Nanobody design against a bacterial VapC toxin

The target is a type II toxin-antitoxin system VapC family toxin: MKILLDTHLLIWAKTLPARLPQAAREAIVDELAAPYFSTVSIWEASIKFGLGRDDSSLVEPRRLRSVLLESGFEELDLSARHALAVSDLPLHHGDPFDRMLITQAKLEAMLFLTADKELAEYGDPVRLVG

The starting nanobody, numbered sequentially like the target: QVQLVESGGGLVQAGGSLRLSCAASGRTSSIYRMGWFRQAPGKERDIVAAIFVSDGTTYYADSVKGRFTISRDNAKNTVYLQMNSLKPEDTAVYYCNAKERSFGEPGGVSSWGQGTQVTVSS

The predicted pose of the binder on its target:
């Protein structure tokens, strides 16, 4: 099962693991799971780290990427195919990072894990874990 | 290839303690996670605890949190499971697991030990 984590879950997994919901923790260590992070999440983290807001400032983005790779996460690059397909996603939610992540998960046949209740409206492949 | 050898299982009374050890040998440089799983009779194999090599982050099943501690000796590629306050429900075969990064294999590749029996009598 390919599993794409949203940006906050990735940051929590490597900085504040006690905040990570049990279902997300189990998914990361599941024998049959292949956990992924998107370069979209690295981009989001880079922007928000520079702003110094919320949990996104807890880890420098270069370090976040390095630790995720060392922890066996696979890196998902952003392609033109992903970027073009985002226009087909319904306008339930305005955050461009989340919209891109959901689009990537759909196109790459991944389960998308998020603690954001607003994203559950998209249905498959979004899985609420918080 | 990675080879895993478990030790430390046995029979213990409820409330007692055991310490499991797992030594990794072979091509260990690609191991990114080690852990313990257990399988009770008639049940599926379940995660007990895991530790990530790079940053030492640990994960525990809710059923063992506060009672079990996973730790690692990097110099010897050995992982330990300290099991305290054992309950009859902890009775199972305990398996050591190592996950390795593997080019072209999302999520990597698992290696498993042969298992060690832990029996907790009431």

All structures and binding outcomes here are computed, not measured.

What happens when the nanobody's Arg33 (CDR1) changes to Ala and Glu105 (CDR3) to Phe?

Result: The mutant scores far below the starting design, with no reliable docking. Arg33 lay against target Val29 and hydrogen-bonded to its backbone, which alanine's methyl cannot do, while Glu105 only grazed target Glu74. Either change could be responsible.

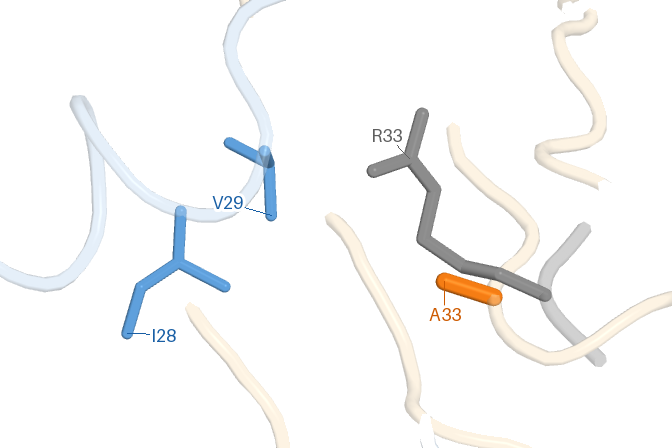
Arg33 to Ala near target Ile28 and Val29, with the old side chain gray, the new one orange and target residues blue. These views use one predicted model apiece and draw its polar contacts as dashes; some don't hold up in repeat predictions, and the text doesn't count them.

How does Phe52 to Asp (CDR2) fare together with Pro106 to Val (CDR3)?

Result: The pair comes out far behind in the prediction, and its placement is uncertain. Phe52 covered the target's helical Val29 and Ser71, while Pro106 rested on its strand residues Tyr36 and Glu74. A charge beside valine and a loosened loop are both plausible costs.

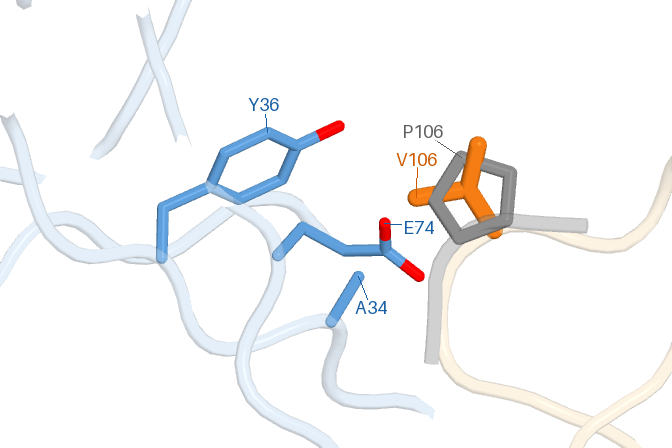
Pro106 to Val near target Ala34, Tyr36 and Glu74.

What about Lys99 to Ile with Pro106 to Glu, both in CDR3?

Result: This mutant underperforms badly in silico and yields no dependable complex. Lys99 only brushed target Glu31, but isoleucine removes a positive charge near that acid. Glu106 may also be repelled by target Glu74.

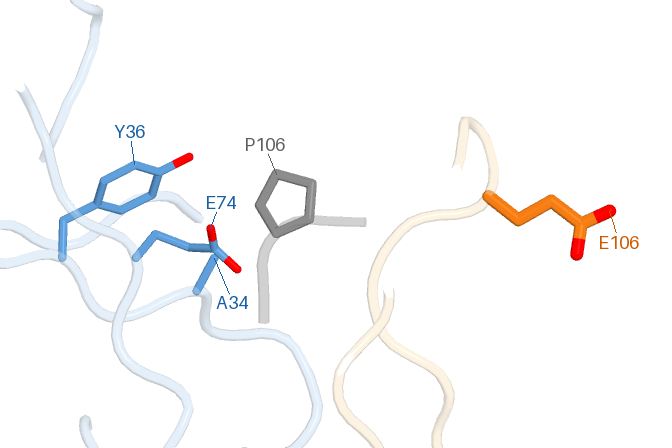
Pro106 to Glu, overlaid on the earlier pose, near target Ala34, Tyr36 and Glu74.

What does Lys99 to Arg do alone?

Result: It scores about level with the start, which remains the best design so far. Arginine reaches the target's loop residue Glu31, packing against it and hydrogen-bonding to its backbone. Elsewhere, binder Thr57 gains contact with target Lys14 while Pro106 loses target Tyr36, so gains and losses may cancel.

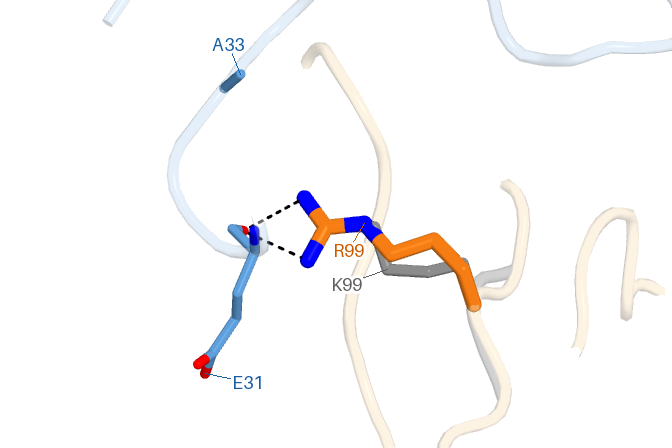
Lys99 to Arg near target Glu31 and Ala33.

What follows from Asp55 to Gln in CDR2?

Result: The mutant is predicted to bind much more weakly, with no convincing pose. Asp55 formed a salt bridge with Lys14 on a target helix. Glutamine is longer and neutral, suggesting that this charge pair helps anchor the nanobody.

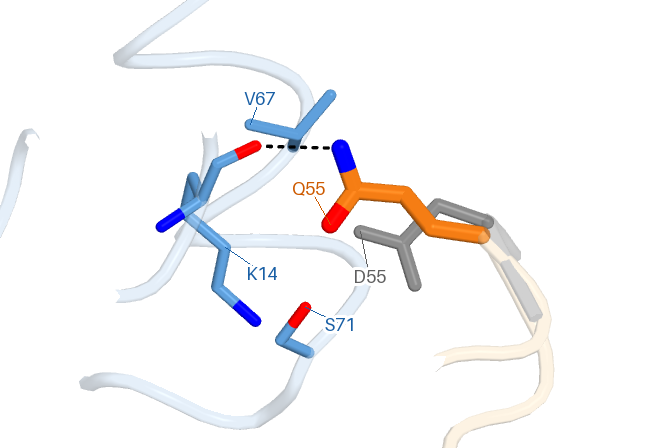
Asp55 to Gln near target Lys14, Val67 and Ser71.

How do Tyr32 to Asn (CDR1) and Pro106 to Asp perform together?

Result: They score far below the start, leaving the binding mode unresolved. Tyr32 lay over target Ser71 and Gly72, where a helix gives way to a loop. Asparagine offers less surface there, and Asp106 brings another acid toward target Glu74, but their effects cannot be separated.

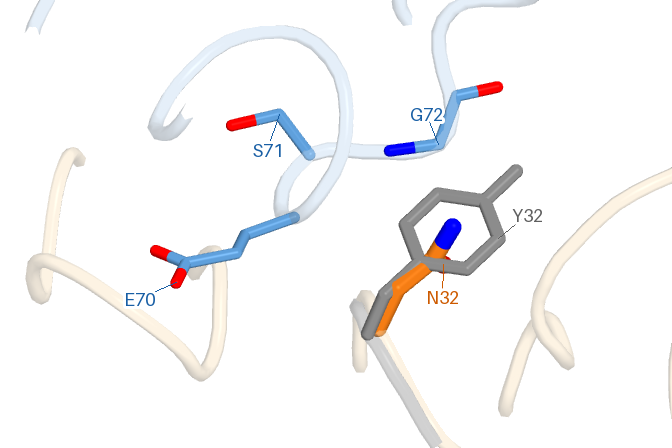
Tyr32 to Asn, overlaid on the earlier pose, near target Glu70, Ser71 and Gly72.

What is the effect of Phe52 to Gln by itself?

Result: It is predicted to destabilize the complex greatly, and no trustworthy arrangement emerges. Neutral glutamine fares poorly, as the mutant carrying aspartate did, so the likely problem is losing the aromatic ring against target Val29 and Ser71.

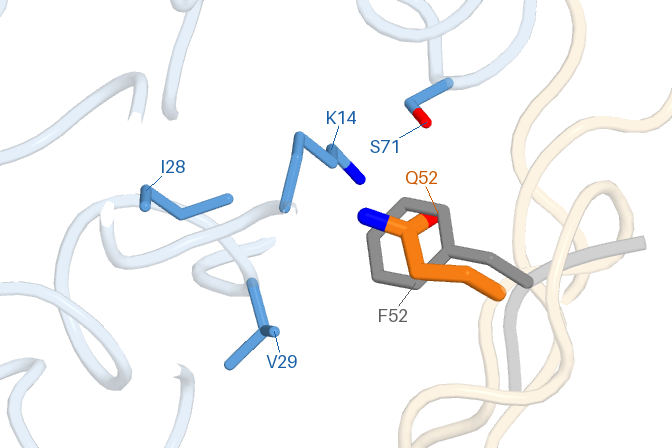
Phe52 to Gln near target Lys14, Ile28, Val29 and Ser71.

And Pro106 to Leu by itself?

Result: The mutant falls far behind in the prediction and cannot be placed reliably. Leucine is nonpolar too, so hydrophobicity seems insufficient beside target Tyr36 and Glu74. Proline's ring restrains the backbone and may hold CDR3 in shape, which would fit every replacement tried here.

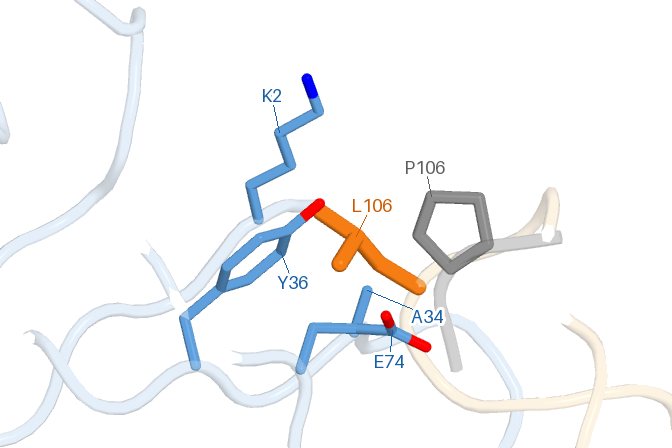
Pro106 to Leu, overlaid on the earlier pose, near target Lys2, Ala34, Tyr36 and Glu74.

What happens with Tyr32 to Lys and Glu105 to Tyr?

Result: The pair strongly underperforms the start in silico, with its docking in doubt. Flexible lysine may be a poor substitute for a flat ring over target Ser71 and Gly72. However, the bulky Tyr105, replacing a marginal contact with target Glu74, could also contribute.

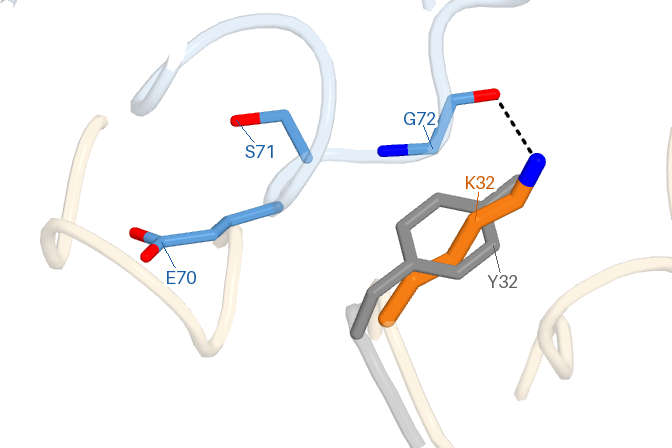
Tyr32 to Lys near target Glu70, Ser71 and Gly72.

How does Tyr59 to Ile in CDR2 compare?

Result: It comes out ahead in the prediction and becomes the best design so far. Tyrosine touched target Leu20, Arg25 and Val29, whereas isoleucine gives up Leu20 and adds Ile28. Binder Thr57 trades target Pro17 for a hydrogen bond to Lys14, and the backbone of binder Tyr60 bonds to target Arg25. The smaller, branched side chain may let CDR2 settle better against the helix.

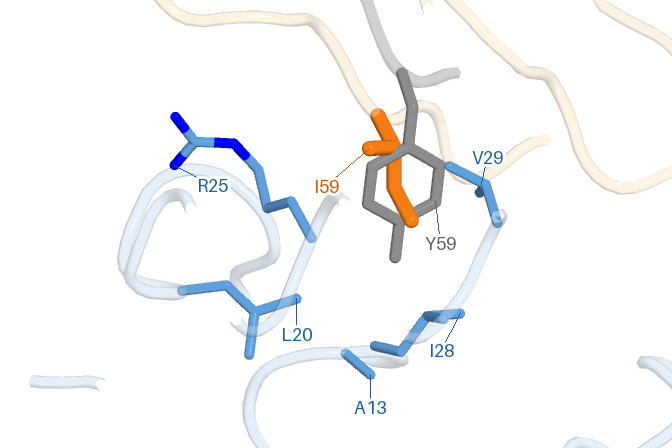
Tyr59 to Ile near target Ala13, Leu20, Arg25, Ile28 and Val29.

On that design, what do Ile59 to Asn and Gly107 to Ser (CDR3) do?

Result: The mutant scores far below its parent and has no credible pose. Asparagine puts a polar amide against target Ile28 and Val29. Gly107 lightly skimmed target Ala33 to Pro35, Gly72 and Glu74, where even serine might crowd the interface. Ile59 and Gly107 stay.

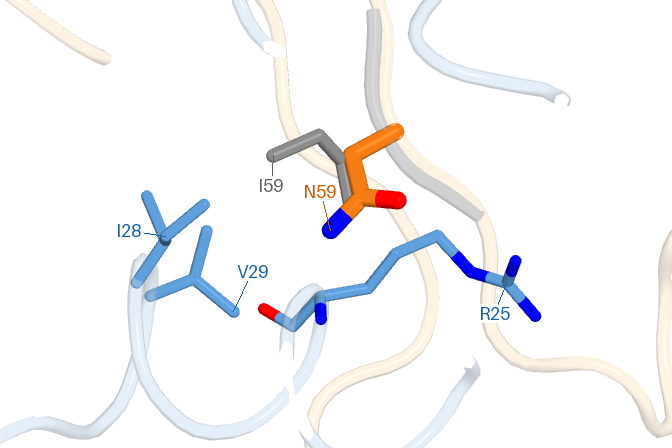
Ile59 to Asn, overlaid on the earlier pose, near target Arg25, Ile28 and Val29.

What about Phe52 to Trp with Ser54 to Asn, both in CDR2?

Result: This mutant is predicted to bind more tightly, and both changes are kept. Phe52 touched only target Ser71 in the parent, while the larger tryptophan also reaches Ile28 and hydrogen-bonds to the Ser71 backbone. Asn54 keeps serine's contact with target Glu70 and adds hydrogen bonds to Ser71 and the Val67 backbone. Ile59 loses its contact with Ile28. Either change, or both, could explain the gain.

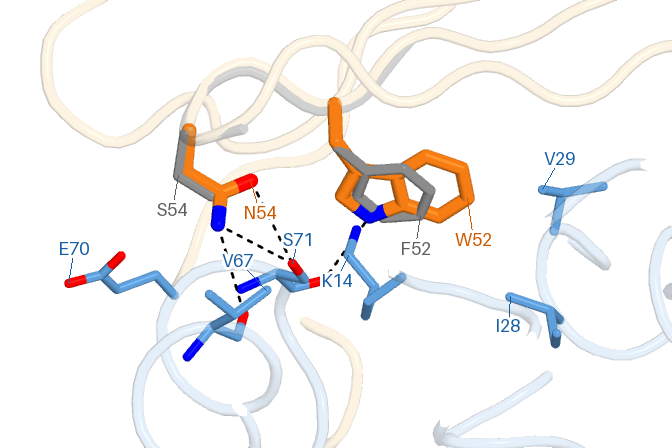
Phe52 to Trp and Ser54 to Asn near target Lys14, Ile28, Val29, Val67, Glu70 and Ser71.

How does the design respond to Tyr32 to Phe plus Lys99 to Arg?

Result: The pair outperforms the best design so far in silico and is carried forward. Phenylalanine still covers target Ser71 and Gly72 without the hydroxyl, and Arg99 again packs on target Glu31 and bonds to its backbone. Arg99 alone made little difference on the starting design, so the contacts leave open whether the gain comes from Phe32, the combination or the altered surroundings.

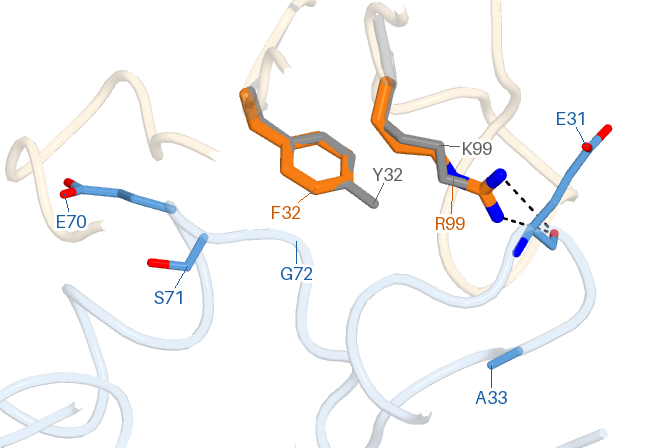
Tyr32 to Phe and Lys99 to Arg near target Glu31, Ala33, Glu70, Ser71 and Gly72.

What comes of Asn54 to Lys with Arg99 to Tyr?

Result: Together they are predicted to destabilize the complex severely, leaving no reliable model. Lysine is probably too long to reproduce Asn54's bonds to target Val67 and Ser71, and tyrosine removes the positive charge beside target Glu31. Neither change is kept.

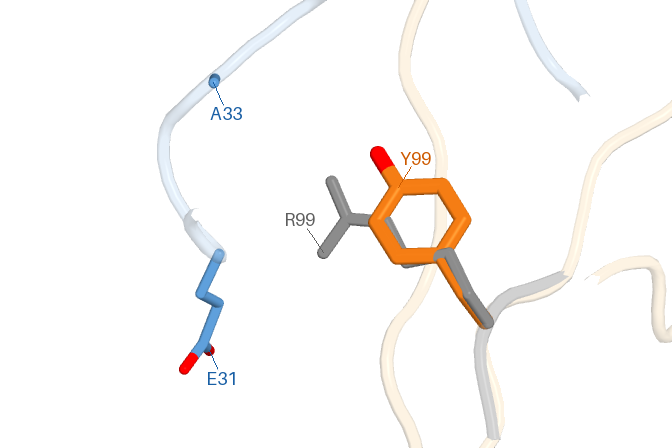
Arg99 to Tyr, overlaid on the earlier pose, near target Glu31 and Ala33.

How do Phe32 to Asn and Pro106 to Leu fare?

Result: The mutant lands far behind the best design so far in the prediction, with no settled pose. It loses the ring over target Ser71 and Gly72 and the proline against target Glu74. Leu106 alone was very damaging earlier, so this says little about Asn32.

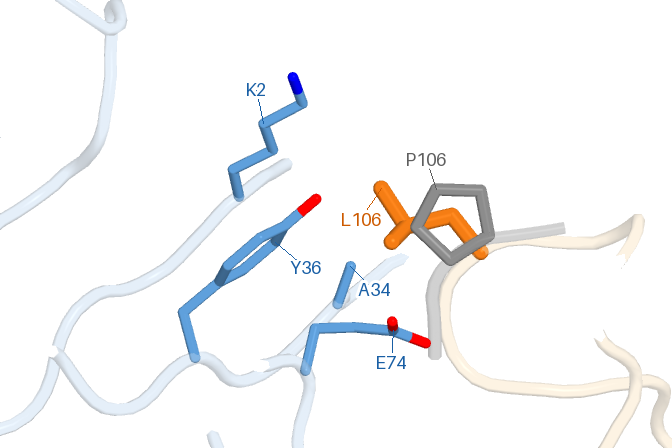
Pro106 to Leu, overlaid on the earlier pose, near target Lys2, Ala34, Tyr36 and Glu74.

The overall best design carries Tyr32 to Phe, Phe52 to Trp, Ser54 to Asn, Tyr59 to Ile and Lys99 to Arg. It scores far above the start, with a confidently predicted interface.

Its sequence is: QVQLVESGGGLVQAGGSLRLSCAASGRTSSIFRMGWFRQAPGKERDIVAAIWVNDGTTIYADSVKGRFTISRDNAKNTVYLQMNSLKPEDTAVYYCNARERSFGEPGGVSSWGQGTQVTVSS

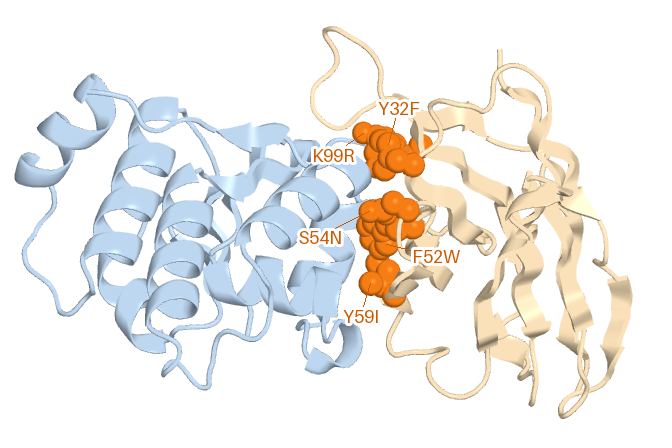
The final complex, with the target pale blue, the binder pale orange and the changed side chains as orange spheres.

For this target, the predictions favor nonpolar cover for the helix bearing Ile28 and Val29, supplied by an aromatic residue at binder position 52 and isoleucine at 59. They also favor Asp55 opposite target Lys14 and Pro106 beside target Glu74. Evidence from paired changes, which is less direct, supports a ring at 32 over target Ser71 and Gly72, a short hydrogen-bonding side chain at 54, a basic residue at 99 near target Glu31, and retaining Arg33 and Gly107. The clearest things to avoid are a nonaromatic polar residue at 52, losing the charge at 55 and replacing the proline at 106.